The target is a spore coat protein from a Clostridiaceae bacterium.

Target sequence: MTKIGDKEIMYTLLNEHKVCASSLTNLILESSNQALRNDAAGILSRTFQHQKTIFDVMAQKGWYTVQQASPQDIYNARTETSKIQSSIGQM

Starting nanobody, numbered sequentially like the target: QVQLQESGGGLVQAGGSLRLSCAASGTTSILPFMGWYRQAPGKERELVAGIGLMYSTLYADSVKSRFTISRDNAKNTVYLQMNSLKPEDTAVYYCAALELDGSLPLYWGQGTQVTVSS

Folding the sequences together gives this model.
Amino acid sequence: MTKIGDKEIMYTLLNEHKVCASSLTNLILESSNQALRNDAAGILSRTFQHQKTIFDVMAQKGWYTVQQASPQDIYNARTETSKIQSSIGQM
Amino acid sequence: QVQLQESGGGLVQAGGSLRLSCAASGTTSILPFMGWYRQAPGKERELVAGIGLMYSTLYADSVKSRFTISRDNAKNTVYLQMNSLKPEDTAVYYCAALELDGSLPLYWGQGTQVTVSS
């Protein structure tokens, strides 16, 4: 993709995948049917992969400024995630 | 492999209408992006209209309000309704589509001529 409008196309696709992910998350959380939840979770995982592909292309082309996380930022995020996982495990 | 086939081009008088269609084959997946580009003699190919799988649309300013893009995901087909055509809309119109496979080239149709006479 190398023509005028490529940035706008990729931004549109990126936004559509973000909306799709949010909708699938809500569907999963509102469903008591385990088969539906499993199917939607699989689609959600693929949606994440597609969003990452679009995001990386945009970052590589300089269409999106990517702020580098410091080692401390990564450590803090992992620590907070571990606290959440522990809290969920005790419920 | 995705293959794109356009139809609906032709000669029309200014103020007239045409409807372009483009069917995708060679895939069972709903394509994340489909659209129409055009190329007039001596000019670069430009995006006219595009549509995402969740129906988000993009339009060139020069065609806004006159052209409408739509898609039928069950048929893997995109349409361009062109109303109030002007001589400056004369070009070869190309269907384009994108798959998300890690390298992101657009697939292109063969093109269909649209000629708008005064």

Every structure and binding outcome here was predicted by computation, and none was measured.

## Round 1: positions 53, 54 and 105

The binder's CDR2 loop took two changes, leucine 53 to phenylalanine and methionine 54 to leucine, and CDR3 took proline 105 to isoleucine. Both CDR2 residues had hydrogen-bonded through the backbone to the target's Glu16, and Met54 also lay against Glu16 and Cys20. Pro105 had no stable contact.

Predicted binding rose, and this design became the incumbent, the best so far. The backbone bonds survived, Phe53 settled against the target's Glu16, His17 and Cys20, and Leu54 added Val19. Since Ile105 made no lasting contact, fuller coverage of this helix probably explains the gain.

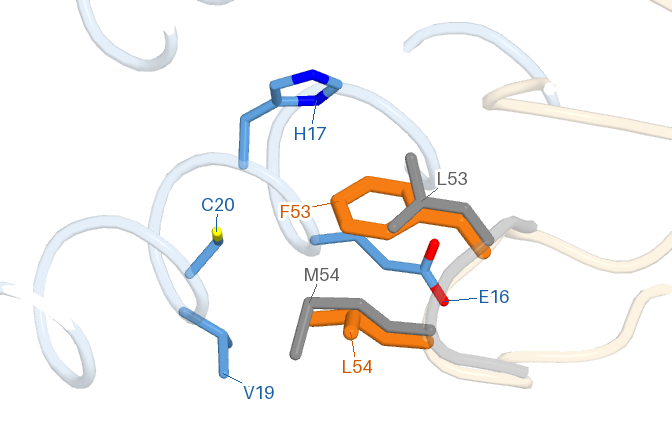
Leucine 53 to phenylalanine and methionine 54 to leucine, with old side chains gray, new ones orange and the target's Glu16, His17, Val19 and Cys20 blue. In every panel, a dashed line is a polar contact in that particular model; the description keeps to bonds found in a majority of the models.

## Round 2: positions 56, 101 and 103

Serine 56 to threonine altered a CDR2 residue hydrogen-bonded to the target's Glu16. In CDR3, aspartate 101 to glycine replaced a residue without steady contact, and serine 103 to isoleucine one that grazed the target's Thr53.

The variant was predicted to perform on par with the incumbent, which stayed. Thr56 kept the bonds and reached the target's Thr12, while Gly101 made a backbone bond to Thr53. These extra contacts brought no clear benefit.

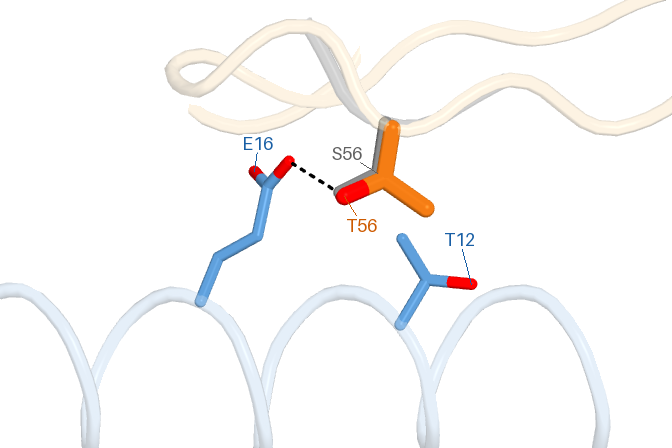
Serine 56 to threonine beside the target's Thr12 and Glu16.

## Round 3: positions 52, 54 and 103

The changes were glycine 52 to serine, leucine 54 to serine and serine 103 to threonine. Gly52, in CDR2, had brushed the target's Glu16, Leu54 had covered Val19 and Cys20, and Ser103 had skimmed Thr53.

The modeled complex suggested much looser binding. Both new serines hydrogen-bonded to Glu16, but the pose shifted and binder residues 53 to 56 lost their backbone bonds to it. Small hydroxyl groups apparently could not replace that arrangement and the leucine's packing.

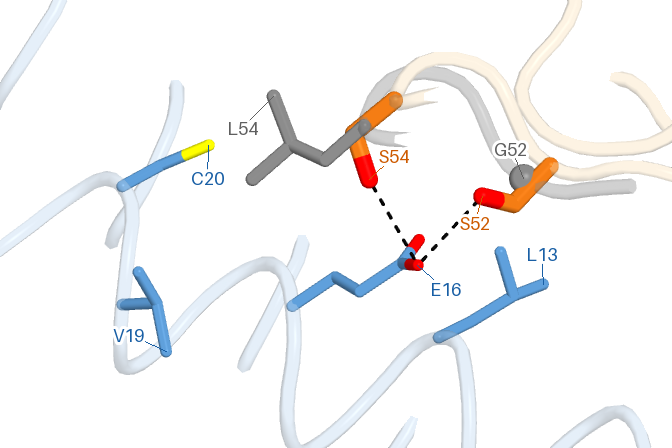
Glycine 52 and leucine 54 to serine near the target's Leu13, Glu16, Val19 and Cys20.

## Round 4: positions 54, 56 and 100

Leucine 54 to asparagine and serine 56 to tyrosine altered the loop around the target's Glu16. Leucine 100 to phenylalanine replaced a CDR3 residue resting on the target's His50, Thr53 and Ile54.

Predicted binding dropped sharply. Phe100 reached the target's His17, but Asn54 gave up Val19 and Cys20, Tyr56 lacked serine's side-chain bond to Glu16, and the binder's Leu104 left Val57. Those losses likely outweighed the addition.

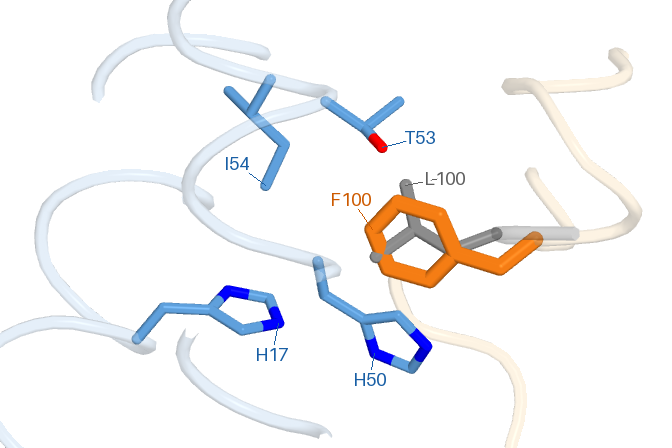
Leucine 100 to phenylalanine among the target's His17, His50, Thr53 and Ile54.

## Round 5: positions 32, 53 and 103

This round combined proline 32 to asparagine in CDR1, phenylalanine 53 to leucine and serine 103 to glutamine. Pro32 had lightly touched the target's Leu13 and Glu16, Phe53 had lain on Glu16, His17 and Cys20, and Ser103 had grazed Thr53.

The variant fared worse than the incumbent in prediction. Asn32 stayed peripheral, Gln103 had no steady contact, and Leu53 kept only its backbone bond. Together with round 1, this suggests that the aromatic ring contributes useful packing.

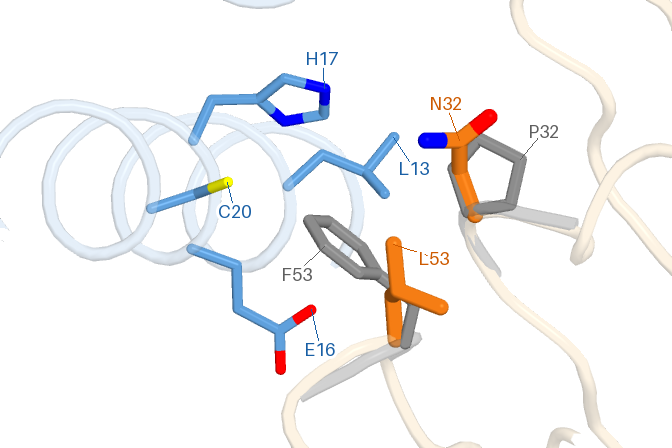
Phenylalanine 53 to leucine and proline 32 to asparagine near the target's Leu13, Glu16, His17 and Cys20.

## Round 6: positions 53, 54 and 98

Phenylalanine 53 to asparagine and leucine 54 to histidine replaced the pair covering the target's helix from Glu16 to Cys20. Leucine 98 to aspartate changed a CDR3 residue just touching the target's Ile9 and Leu13.

The model pointed to far weaker binding and gave no reliable placement for the binder. Polar groups facing these largely nonpolar surfaces may have shed water for little return.

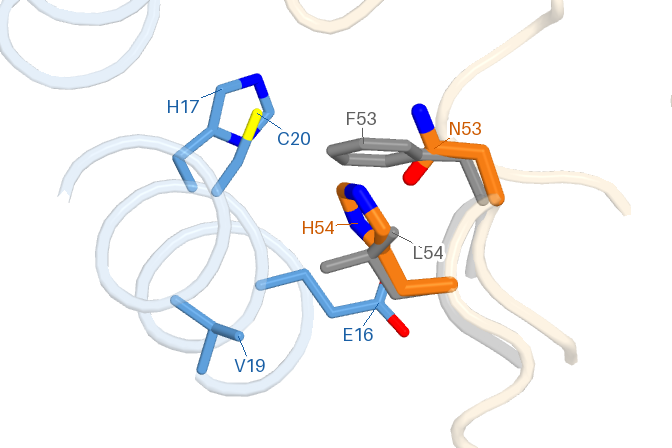
Phenylalanine 53 to asparagine and leucine 54 to histidine, overlaid on the incumbent's pose by the target's Glu16, His17, Val19 and Cys20.

## Round 7: positions 55, 58 and 59

CDR2 received tyrosine 55 to asparagine, leucine 58 to aspartate and tyrosine 59 to leucine. Tyr55 had a backbone bond to the target's Glu16, Leu58 nestled against Ile4, Glu8 and Ile9, and Tyr59 brushed Ile4.

Computed binding fell steeply. The pose moved, and although Asn55 kept its bond, Asp58 made only glancing contacts and Leu59 none that lasted. A carboxylate probably suits neither the target's isoleucines nor its negatively charged Glu8.

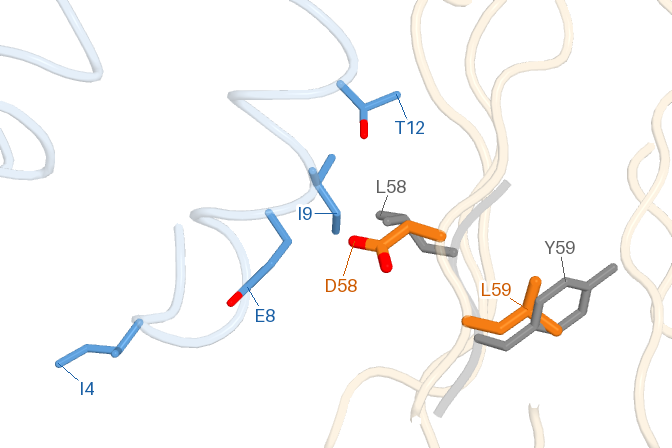
Leucine 58 to aspartate and tyrosine 59 to leucine near the target's Ile4, Glu8, Ile9 and Thr12.

## Round 8: positions 54, 56 and 100

Leucine 54 to aspartate and serine 56 to phenylalanine changed two partners of the target's Glu16. Leucine 100 to alanine shortened the side chain on its His50, Thr53 and Ile54.

The variant was predicted to do far worse than the incumbent, and no convincing complex emerged. Charge repulsion at Glu16, a missing hydroxyl and reduced packing could all have contributed.

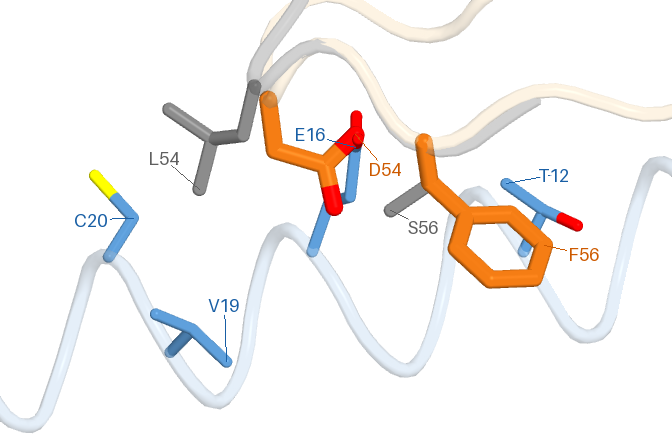
Leucine 54 to aspartate and serine 56 to phenylalanine, overlaid on the incumbent's pose by the target's Thr12, Glu16, Val19 and Cys20.

## Round 9: positions 33, 59 and 103

Phenylalanine 33 to tryptophan enlarged a CDR1 residue seated on the target's Ile9 and Leu13. Tyrosine 59 to isoleucine and serine 103 to tyrosine replaced light contacts with the target's Ile4 and Thr53, respectively.

The modeled complex suggested essentially unchanged binding, so the incumbent remained. Trp33 covered the same residues, Ile59 and Tyr103 contributed little contact, and Leu100 gained a backbone bond to the target's His50. The larger ring seemed to fit without offering an advantage.

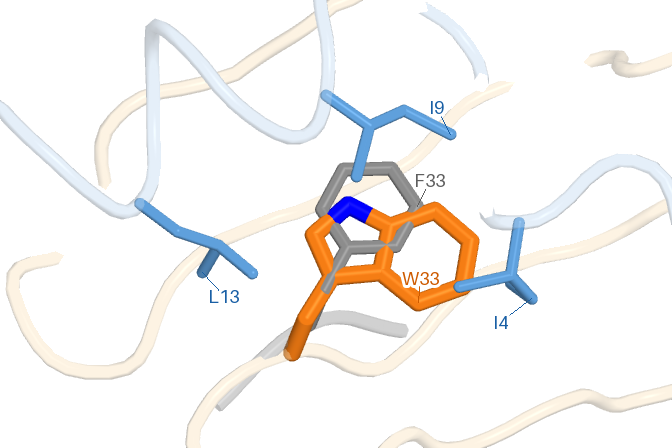
Phenylalanine 33 to tryptophan beside the target's Ile4, Ile9 and Leu13.

## Round 10: positions 32, 56 and 58

Proline 32 to threonine came with serine 56 to threonine and leucine 58 to aspartate. Pro32 had skimmed the target's Leu13 and Glu16, Ser56 had bonded to Glu16, and Leu58 had rested on Ile4, Glu8 and Ile9.

Predicted binding plunged, leaving the binder's position uncertain. Thr56 had been tolerated in round 2, so suspicion falls more on Asp58, shared with round 7, though Thr32 cannot be cleared.

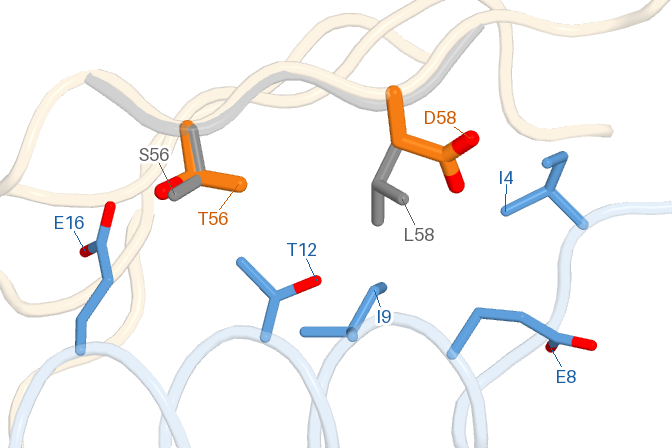
Leucine 58 to aspartate and serine 56 to threonine, overlaid on the incumbent's pose by the target's Ile4, Glu8, Ile9, Thr12 and Glu16.

## Round 11: positions 33, 56 and 100

Each CDR took a change: phenylalanine 33 to aspartate, serine 56 to leucine and leucine 100 to phenylalanine. The old residues had met the target around Ile9, Glu16 and His50, respectively.

In prediction, the variant performed far below the incumbent and had no dependable pose. Placing charge on a greasy patch while removing a hydroxyl from beside Glu16 plausibly hurt, and the part played by Phe100 is unclear.

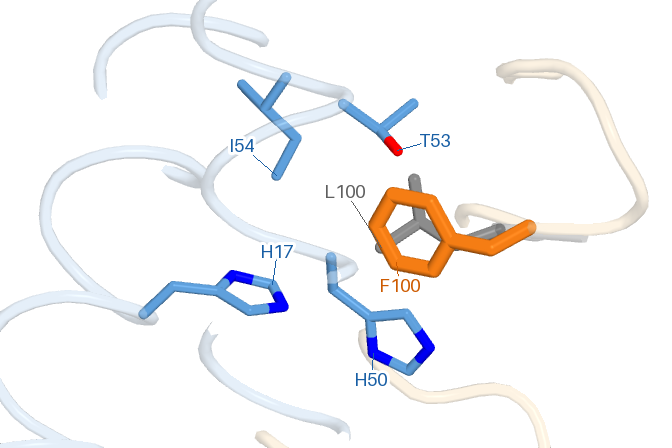
Leucine 100 to phenylalanine with the target's His17, His50, Thr53 and Ile54.

## Round 12: positions 33, 52 and 104

Phenylalanine 33 to tryptophan was joined by glycine 52 to asparagine and, in CDR3, leucine 104 to isoleucine. Phe33 had covered the target's Ile9 and Leu13, Gly52 had brushed Glu16, and Leu104 had leaned on Met10 and Val57.

The model indicated much looser binding, with no trustworthy arrangement. Trp33 had fitted in round 9 and Ile104 is a conservative swap, so crowding from Asn52, perhaps aggravated by the tryptophan, is one possible cause.

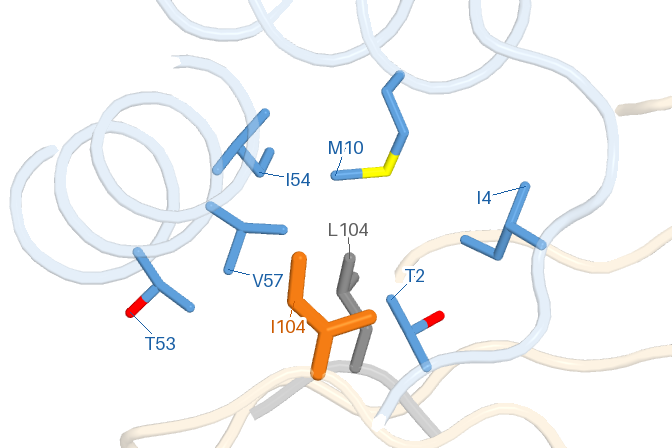
Leucine 104 to isoleucine near the target's Met10, Thr53, Ile54 and Val57.

## Round 13: positions 52, 102 and 104

Glycine 52 to lysine and, in CDR3, glycine 102 to glutamate replaced residues grazing the target's Glu16 and Thr53, respectively. Leucine 104 to serine changed the partner of its Met10 and Val57.

Expected binding dropped heavily, and the binder could not be placed with confidence. Serine probably left the nonpolar patch uncovered, and replacing glycines may have strained the loops.

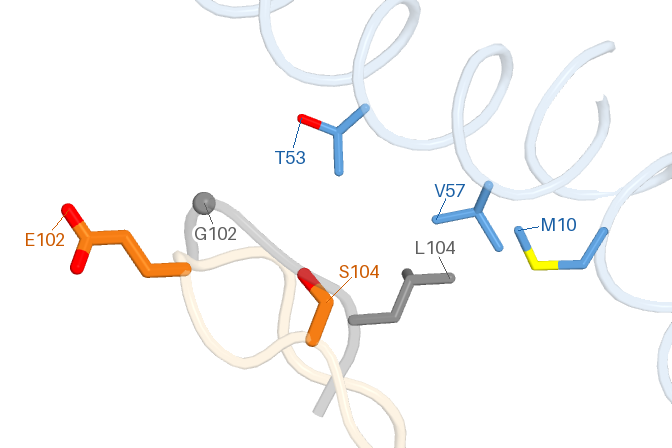
Leucine 104 to serine and glycine 102 to glutamate, overlaid on the incumbent's pose by the target's Met10, Thr53 and Val57.

## Round 14: positions 32, 58 and 100

The changes were proline 32 to methionine, leucine 58 to arginine and leucine 100 to glutamine. Pro32 had sat at the edge of the target's Leu13 and Glu16, while the leucines had packed around its Ile9 and Ile54, respectively.

The variant was computed to be far worse than the incumbent, without a credible pose. Arginine might in principle pair with the target's Glu8, but losing both leucines likely mattered more.

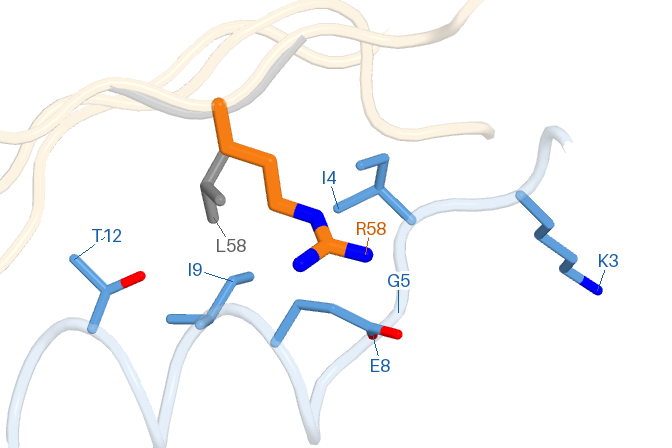
Leucine 58 to arginine, overlaid on the incumbent's pose by the target's Ile4, Glu8, Ile9 and Thr12.

## Round 15: positions 56, 58 and 100

Serine 56 to histidine altered a hydrogen-bond partner of the target's Glu16. Leucine 58 to asparagine and leucine 100 to glutamine put amides in place of the contacts with its Ile9 and Ile54.

The prediction was for much weaker binding, and no pose was well supported. Even uncharged polar groups seemed poor substitutes for these leucines, although the bulkier His56 may share the blame.

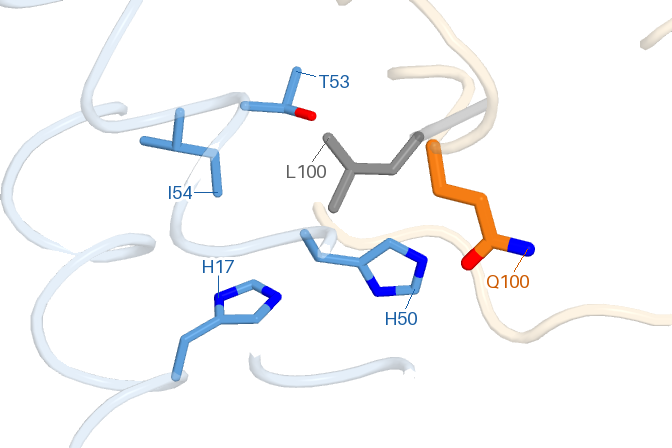
Leucine 100 to glutamine among the target's His17, His50, Thr53 and Ile54.

## Round 16: positions 56, 104 and 106

Serine 56 to threonine and leucine 104 to isoleucine were combined with leucine 106 to arginine in CDR3. Ser56 had bonded to the target's Glu16, Leu104 had lain on Met10 and Val57, and Leu106 had no persistent contact.

Predicted binding rose, making this the new incumbent. Thr56 kept its bonds and added the target's Thr12, Ile104 preserved the packing, and Arg106 formed a salt bridge with the target's Asp6. Because Thr56 brought no clear gain in round 2, the charge pair is the likeliest explanation, though it was not tested alone.

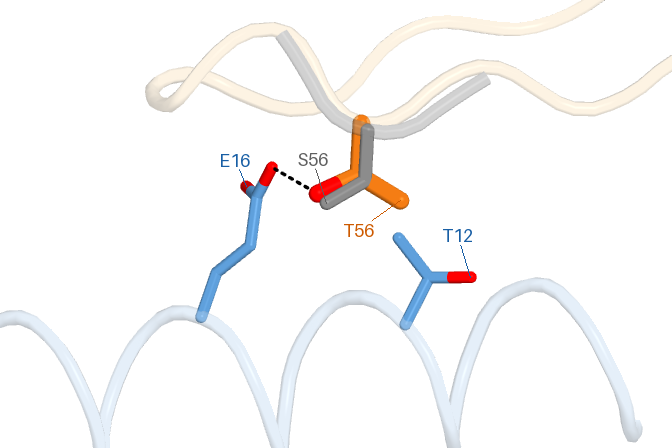
Serine 56 to threonine next to the target's Thr12 and Glu16.

## Round 17: positions 29, 52 and 106

This round brought serine 29 to glutamate in CDR1, glycine 52 to asparagine and arginine 106 to tyrosine. Ser29 had no steady contact, Gly52 had brushed the target's Glu16, and Arg106 had paired with Asp6.

The variant was predicted to perform worse than the incumbent. Glu29 made no stable contact, and Tyr106 offered Asp6 only a hydrogen bond. Asn52 found room, bonding to the target's Thr12 and touching Leu13 and Glu16, but Leu13 lost the binder's Phe33 while gaining Phe53 and Leu98. The lost charge pair, this rearrangement or both may explain the decline.

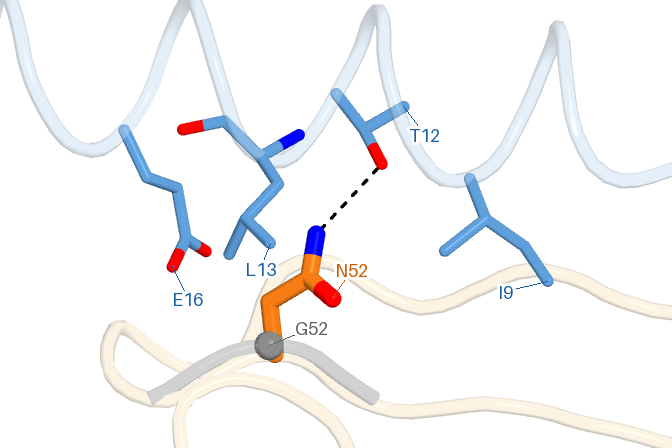
Glycine 52 to asparagine near the target's Ile9, Thr12, Leu13 and Glu16.

## What this target wants

The best design came from round 16 and carried Phe53, Leu54, Thr56, Ile104, Ile105 and Arg106 as its changes. It was predicted to bind far better than the start, with moderate confidence in the interface.

Its sequence: QVQLQESGGGLVQAGGSLRLSCAASGTTSILPFMGWYRQAPGKERELVAGIGFLYTTLYADSVKSRFTISRDNAKNTVYLQMNSLKPEDTAVYYCAALELDGSIIRYWGQGTQVTVSS

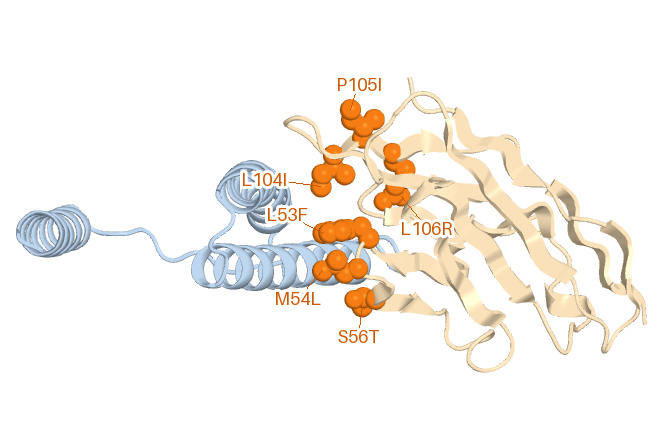
The final complex, with the target pale blue, the binder pale orange and side chains that differ from the start as orange spheres.

The predictions favor a CDR2 loop that holds the target's Glu16 through the backbone of binder residues 53 to 56, helped by serine or threonine at 56. Beside it, they favor phenylalanine at 53 over the target's His17 and Cys20, and leucine at 54 over Val19 and Cys20.

Most other favored contacts are hydrophobic. The target's Ile9 takes an aromatic ring at binder position 33, Leu58 and the framework's Leu47. Its His50 and Ile54 take leucine at 100, and its Met10 and Val57 take leucine or isoleucine at 104. Arginine at 106 complements the target's Asp6.

Changes came in groups, so individual effects remain inferences. Still, the predictions argue against polar or charged replacements at the hydrophobic positions, bulky residues at 56, and giving up glycine at 52 or leucine at 100. Extra hydrogen bonds did not make up for disturbed packing.